Target: the T6SS immunity protein Tdi1 C-terminal domain-containing protein from Gammaproteobacteria.

Target sequence: MFLIHPSKEEINDGLEAWGWLDFSGKEPFAVTAFGDVFFDANDGVYFLDKVSGELEPVCDTKKQLEEILNSADGQDHFLMSELVLLAREHGLILGYGECYEFKILPMLNGEMVFDNLQKMDFKVSLHIAGQIIGQVKDFPEGTQIEEVKLGNS

Starting minibinder: QQSKYGLQYVLFSEPDKGEQHNVVFRKKDGKYALYIYKDGKISEEKVTKEELLKRYPNNETLLEFLQ

Predicted structure:
């Protein structure tokens, strides 16, 4: 319900758009219904958060992550569990290869509410989010732009 | 309504056309930049509101944006 199961190839293809982050030594092992990615590494568990555009440390081991995700607060923080349940209640059910995605990305001031939610192809969603975030992350506050250029690589 | 950096845009899909992840930006000149992800490729088109309405007459996400 709160996790999806893309192939490692699909994950790695989407991560190509996230080139400013260092994924060396980090192995993806779990993906949320929103297409955020957990990684296992020698020094801990990491989380790629599409909302912030950051690759952040979470805890030391996958077993510790299981304990975190057994709590309501951990499920809501990492898995967006309340939004997932609300989406399913309204009949927005993920099919094969899909994740939830915002109509306007939260990093670009989209609200994290059901009215801003839809379904998208996971690997395309991961790739497009990386391209958008990667281009805007270094803009000074107050920068004005009309579009983000999107491409195949 | 208005995104960060002055962007006015929305993400939408059109499964009946095989369009897996479209992005449309409203430009200051009143036209739109439409990016379409289809068949593993991203294409770009410069279009008008009228062209969008003709192409996607039943896409509710896009229709809300165009209002």
């Amino acid at each position: 319900m709160f996790l999806i199961h893309p192939s490692k190839e699909e994950i790695n293809d989407g991560l190509e758009a996230w080139g400013w982050l260092d994924f060396s030594g980090k192995e993806p092992f779990a993906v949320t219904a929103f297409g955020d990615v957990f990684f296992d590494a020698n020094d801990g568990v990491y989380f790629l958060d599409k909302v912030s555009g950051e690759l952040e440390p979470v805890c030391d081991t996958k077993k510790q992550l299981e304990e975190i995700l057994n709590s309501a607060d951990g499920q809501d923080h990492f898995l967006m569990s309340e939004l997932v349940l609300l989406a399913r209640e309204h009949g927005l059910i993920l099919g094969y290869g899909e994740c939830y995605e915002f109509k306007i990305l939260p990093m670009l001031n989209g609200e994290m509410v059901f009215d801003n939610l839809q379904k998208m192809d996971f690997k395309v969603s991961l790739h497009i989010a990386g391209q958008i975030i990667g281009q805007v992350k270094d803009f000074p506050e107050g920068t004005q732009i009309e579009e983000v250029k999107l491409g195949n690589s | 309504q208005q995104s960060k950096y002055g962007l006015q845009y929305v993400l939408f899909s059109e499964p009946d056309k095989g369009e897996q992840h479209n992005v449309v930006f409203r430009k200051k000149d009143g036209k739109y930049a439409l990016y379409i992800y289809k068949d593993g490729k991203i294409s770009e088109e410069k279009v008008t509101k009228e062209e969008l309405l003709k192409r996607y007459p039943n896409n509710e996400t896009l229709l809300e944006f165009l209002q």

Every structure and outcome here came from a computational prediction, and none was measured in an assay.

## Candidate 1

As a result of p.His21Gln + p.Arg26Asp in the binder, predicted affinity fell sharply. His21, on the second strand, had rested against the target's Met120, Val124, Ser125 and Ile128, while Arg26 only grazed target Glu146. The model could not place the variant reliably. Losing the ring may have loosened the packing, or the new acid may have been repelled by Glu146. The starting design remained the incumbent.

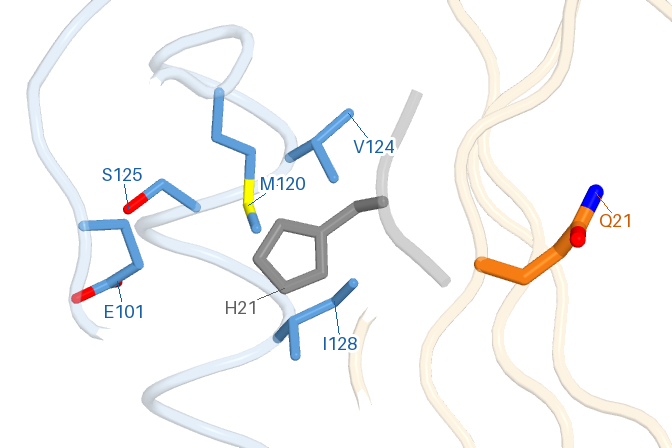
The p.His21Gln site beside target Met120, Val124 and Ile128, with the old side chain gray, the new one orange and target residues blue. Only one of the repeated predictions is pictured each time, with dashes for its possible hydrogen bonds; only those that persist from model to model count as bonds in the text.

## Candidate 2

The pair p.Leu11Val + p.Ile42Leu probably impaired binding severely, and was discarded. Leu11, on the first strand, had hydrogen-bonded through its backbone to target Lys103 and Gln118. Ile42, on the fourth, had lain against target Leu150, Gly151 and Asn152. No trustworthy complex emerged. Both swaps kept the hydrophobic character, suggesting that shape mattered at one or both sites.

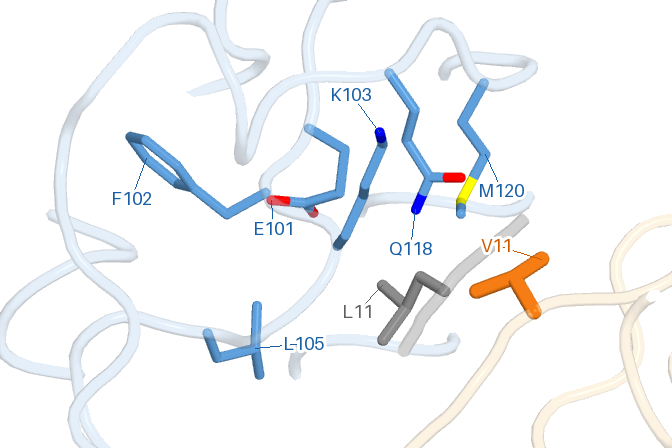
The p.Leu11Val site near target Lys103, Leu105, Gln118 and Met120.

## Candidate 3

The binder was given p.Phe25Gly + p.Glu64Gln. The predicted outcome was a steep decline, so the incumbent stayed. Phe25 had covered target Glu147 and Val148, whereas the helical Glu64 hardly reached target Lys103. The variant's position was uncertain. Glycine seemed the likelier cause, since it removes the ring and tends to destabilize a strand.

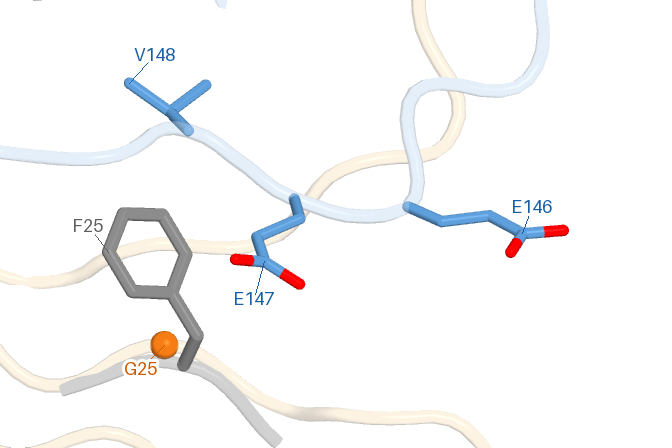
The p.Phe25Gly site beside target Glu146, Glu147 and Val148.

## Candidate 4

After p.Gln1Met + p.Gln20Ile, the binder showed a large loss in predicted affinity, and neither mutation was kept. Gln1 had brushed target Ile104, and Gln20 had leaned on target Asp121. No dependable arrangement was found. Isoleucine is a poor neighbor for an acid, but such modest contacts did not explain so large a drop.

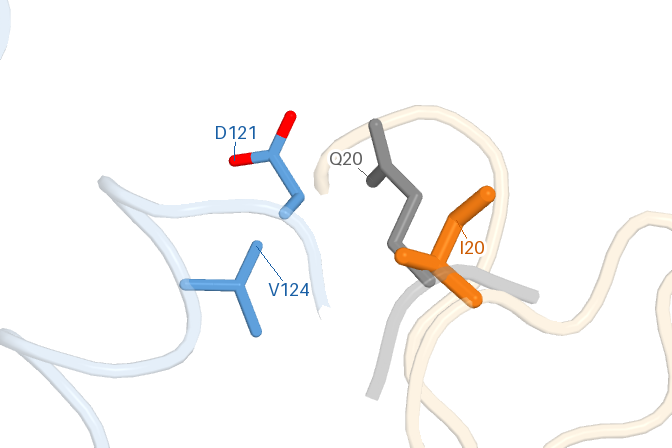
The p.Gln20Ile site near target Asp121 and Val124.

## Candidate 5

The mutations p.Leu7Tyr + p.Tyr37Trp greatly weakened modelled binding and were dropped. Leu7, in the N-terminal loop, had sat along target Ile145, Glu146 and Glu147. Tyr37, on the third strand, had met Val124 and Ile128 of a target helix. The variant could not be docked with confidence, perhaps because one or both larger side chains lacked room.

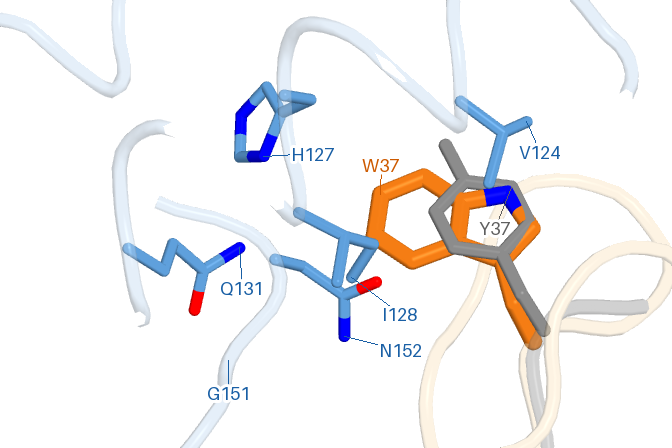
The p.Tyr37Trp site near target Val124, His127 and Ile128.

## Candidate 6

As a result of p.Gln2Leu + p.Tyr9Ala, predicted affinity increased, and this candidate became the incumbent. Tyr9 had packed against target Ile104 and Leu108 and hydrogen-bonded to the Leu105 backbone. Alanine only skimmed that region, and Leu2 grazed target Asn109 where glutamine had made no stable contact.

The binder's loop also rearranged. Lys4 and Tyr5 left target Leu108, Leu7 moved against it, and Lys4 gained a backbone hydrogen bond with target Gly142. Removing the bulky tyrosine may have let the loop settle better, though neither mutation was tested alone.

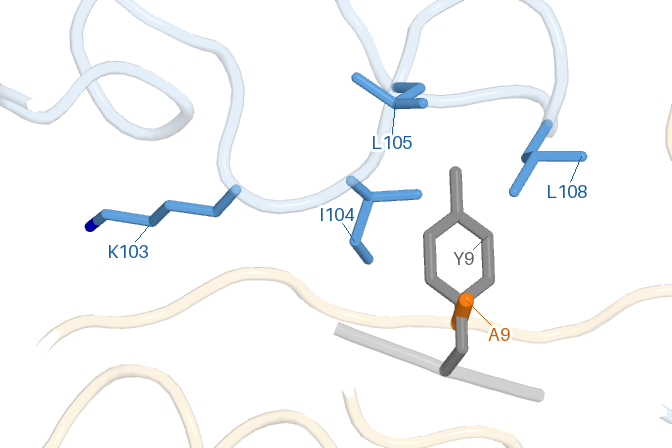
The p.Tyr9Ala site beside target Ile104, Leu105 and Leu108.

## Candidate 7

The pair p.Lys27Arg + p.Tyr35Arg probably impaired binding badly, leaving the incumbent in place. Lys27 had formed salt bridges with target Glu146 and Glu147. Tyr35 had packed against target Leu150 and hydrogen-bonded to Glu147 and the Val148 backbone. The model found no convincing complex. Extra positive charge might seem suited to these acids, but a long, flexible arginine may have been a poor substitute for a ring against Leu150.

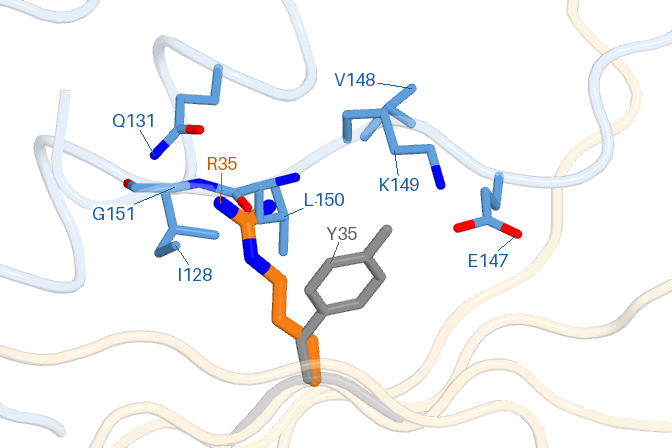
The p.Tyr35Arg variant laid onto the earlier design's pose, near target Glu147, Val148 and Leu150.

## Candidate 8

The binder received p.Gln1Asn + p.Asn58Asp. The predicted outcome was an improvement, and both were carried forward. Gln1 had barely reached target Leu108 and Asn109, whereas the shorter Asn1 hydrogen-bonded to Asn109. Position 58 had no lasting target contact in either form.

Binder Leu2 now packed against target Met107 and Ile133 and made a backbone hydrogen bond with Met107, while Lys4 lost its bond to Gly142. A better-anchored N-terminus was a plausible explanation, although an indirect effect of Asp58 could not be excluded.

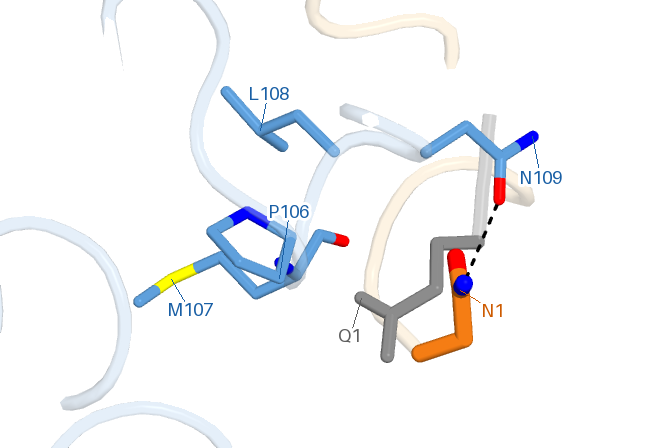
The p.Gln1Asn site beside target Met107, Leu108 and Asn109.

## Candidate 9

After p.Phe12Thr + p.Ala33Leu, predicted affinity was about level with the incumbent's, and the pair was not adopted. Position 12 just brushed target Gln118 before and after, and Leu33 rested on target Glu147 as alanine had. Binder Ser13 gained a hydrogen bond to the target's Lys119 backbone, while Tyr35 lost one to Glu147. These small shifts may have cancelled out.

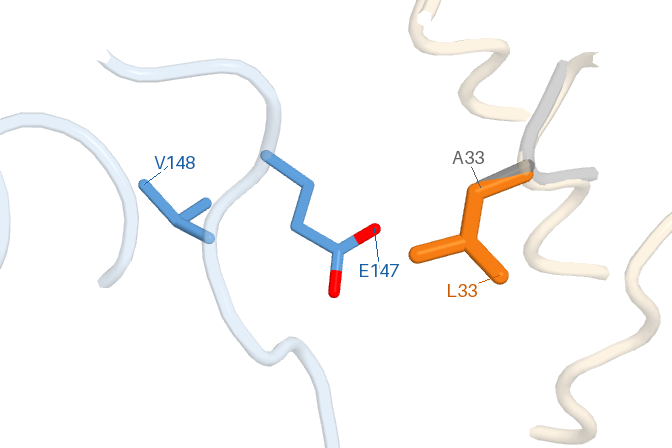
The p.Ala33Leu site near target Glu147 and Val148.

## Candidate 10

The mutations p.Tyr5Phe + p.Tyr35His improved modelled binding, giving a new incumbent. Phe5 kept tyrosine's packing against target Val136, Phe139, Thr143 and Ile145 and its backbone bond with Ile145, losing the hydrogen bond to the Phe139 backbone. A plain ring may have suited this largely nonpolar patch.

His35 retained a ring against target Leu150 but gave up the other contacts of Tyr35. Binder Tyr37 gained packing on target His127, and Glu44 lost its salt bridge to target Lys149. The contacts did not clearly account for the gain or assign it to either mutation.

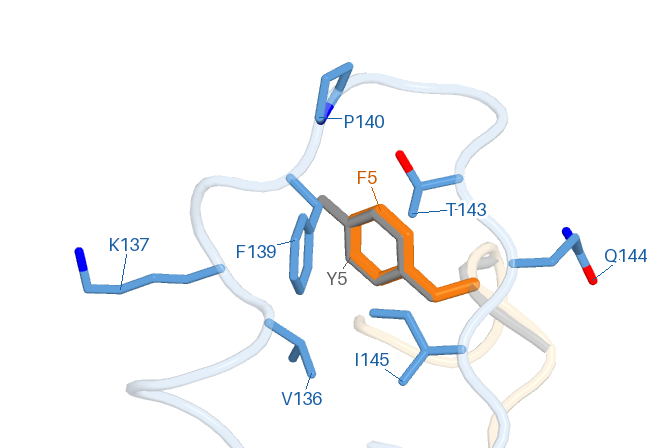
The p.Tyr5Phe site among target Val136, Phe139, Thr143 and Ile145.

## Candidate 11

As a result of p.Leu11Tyr + p.Tyr37Arg, predicted affinity plunged, and the candidate was set aside. Leu11 had nestled against target Glu101, Leu105, Met120 and Ile128. Tyr37 had spanned target Val124, His127, Ile128 and Leu150, with a hydrogen bond to His127. No reliable placement resulted. Tyrosine may have overfilled a leucine-sized space, and arginine brought charge to a mostly hydrophobic surface.

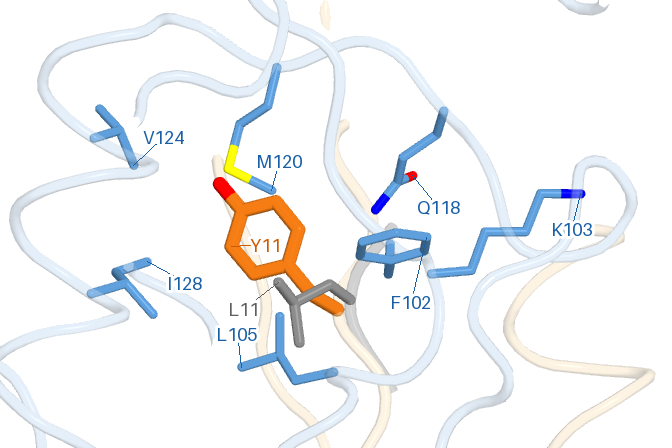
The p.Leu11Tyr site near target Leu105, Met120 and Ile128.

## Candidate 12

The pair p.Phe5Ser + p.Gly6Leu probably impaired binding heavily, and was rejected. Phe5 had occupied the target's Val136 and Phe139 patch, with Gly6 skimming Gln144 and Ile145. The binder shifted, neither new residue held a contact, and Asn1 and Leu2 lost their bonds to target Asn109 and Met107. Serine was presumably too small and polar to anchor the loop, and replacing glycine may have restricted its bending.

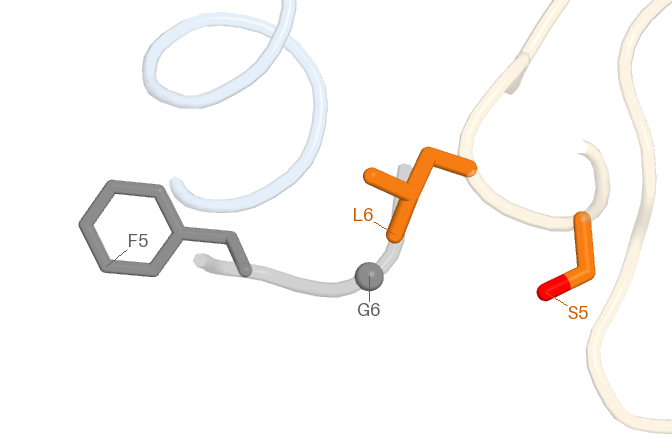
The p.Phe5Ser + p.Gly6Leu sites, with the old binder laid onto the new pose and no target residue close enough to be drawn.

## Candidate 13

The binder took p.Phe5Met + p.Ala33Gly. The predicted outcome was a large decline, so the incumbent stood. The mutations removed the ring from the target's Val136 and Phe139 patch and the methyl group from Glu147, and the complex became uncertain. Methionine is hydrophobic but may lack the flat, rigid shape needed. Alternatively, glycine may have weakened a strand that had tolerated leucine.

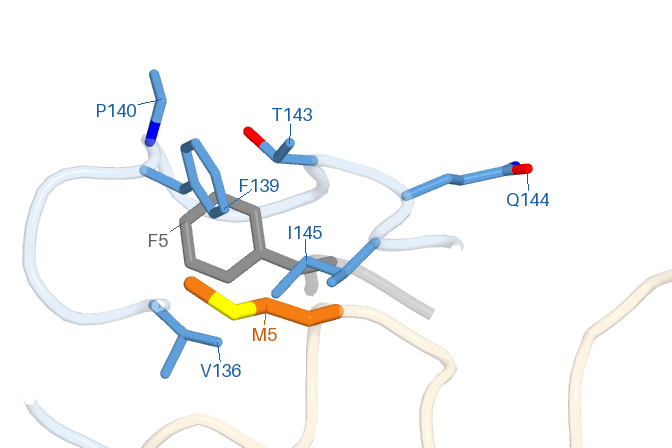
The p.Phe5Met site among target Val136, Phe139 and Ile145.

## Candidate 14

After p.Val23Leu + p.Arg26Asn, the binder fell far below the incumbent in predicted affinity, and both were discarded. Val23 had fitted against target Ile128 and Leu150, while Arg26 scarcely met target Glu146. The model settled on no credible complex. Leucine may have crowded the site. However, both candidates that replaced Arg26 fared badly, so its charge or a role in the fold might also have mattered.

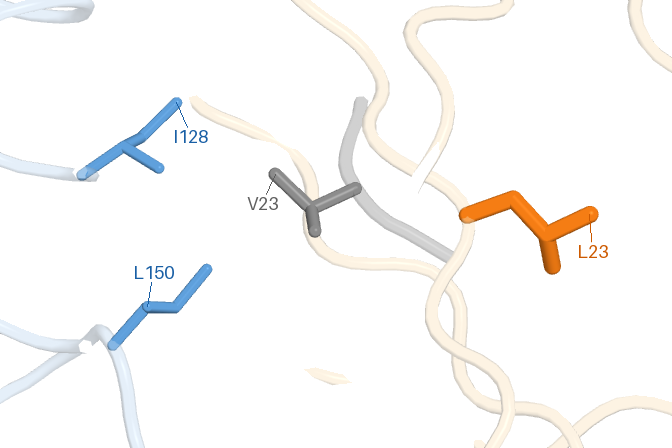
The p.Val23Leu variant laid onto the earlier design's pose, beside target Ile128 and Leu150.

## Candidate 15

The mutations p.His21Val + p.Phe25Tyr strongly weakened modelled binding and were not kept. Val21 still touched target Met120 and Val124 and reached Ile128, but lost histidine's hydrogen bond to the Asp121 backbone. Tyr25 gained a hydrogen bond to the target's Val148 backbone but left Leu150. Binder Val23 also lost Leu150, and Leu11 lost Ile128. The new bond apparently could not offset the looser hydrophobic packing.

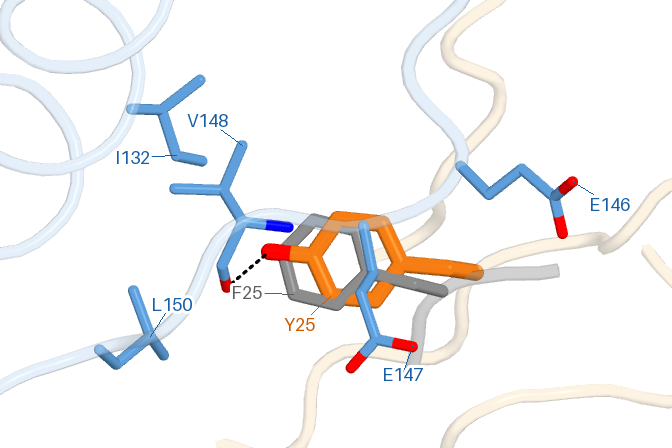
The p.Phe25Tyr site near target Glu147, Val148 and Leu150.

## Candidate 16

As a result of p.Leu7Asn + p.Glu19Asp, predicted affinity dropped steeply, and the incumbent was retained. Leu7 had linked target Leu108 with Ile145, Glu146 and Glu147. In the shifted complex, Asn7 merely brushed target Ile104, Leu108 and Asn109, and binder Asn1 and Leu2 lost their hydrogen bonds. Asp19 avoided the like-charge approach of Glu19 to target Asp121, but any relief was probably outweighed by losing the hydrophobic anchor.

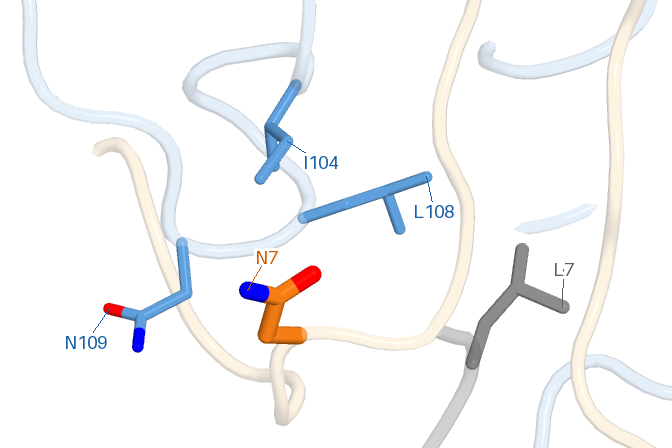
The p.Leu7Asn site near target Ile104, Leu108 and Asn109, with the old binder laid onto the new pose.

## Final design

Candidate 10 was the best overall, carrying p.Gln1Asn + p.Gln2Leu + p.Tyr5Phe + p.Tyr9Ala + p.Tyr35His + p.Asn58Asp. It was predicted to bind far better than the start, with a confidently modelled interface.

Final sequence: NLSKFGLQAVLFSEPDKGEQHNVVFRKKDGKYALHIYKDGKISEEKVTKEELLKRYPDNETLLEFLQ

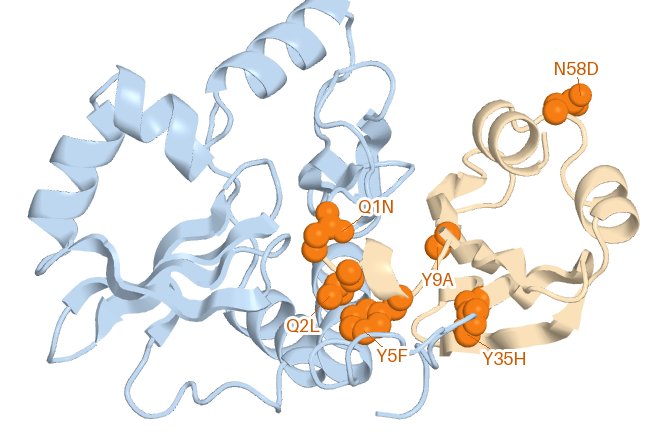
The final complex, with the target pale blue, the binder pale orange and side chains that differ from the start as orange spheres.

Because mutations came in pairs, each preference is an inference. The predictions favored an N-terminal loop held by a short polar residue at position 1 near target Asn109, leucine at 2 against Met107 and Ile133, phenylalanine at 5 against Val136 and Phe139, and leucine at 7 against Leu108 and Ile145. A small residue at 9 accompanied this arrangement.

On the binder's sheet, they favored closely sized hydrophobic and ring side chains: Leu11, His21, Val23 and Tyr37 against the target's Met120, Val124 and Ile128 surface, and Phe25, His35 and Ile42 around Leu150. Backbone hydrogen bonds tied binder positions 2, 5 and 11 to target Met107, Ile145 and Lys103, while Lys27 complemented the acidic Glu146 and Glu147.

The predictions argued against resizing those packed side chains, putting glycine in the strands, replacing Arg26, or placing polar or charged residues on the hydrophobic patches. Keeping a close nonpolar fit appeared to matter more than adding hydrogen bonds.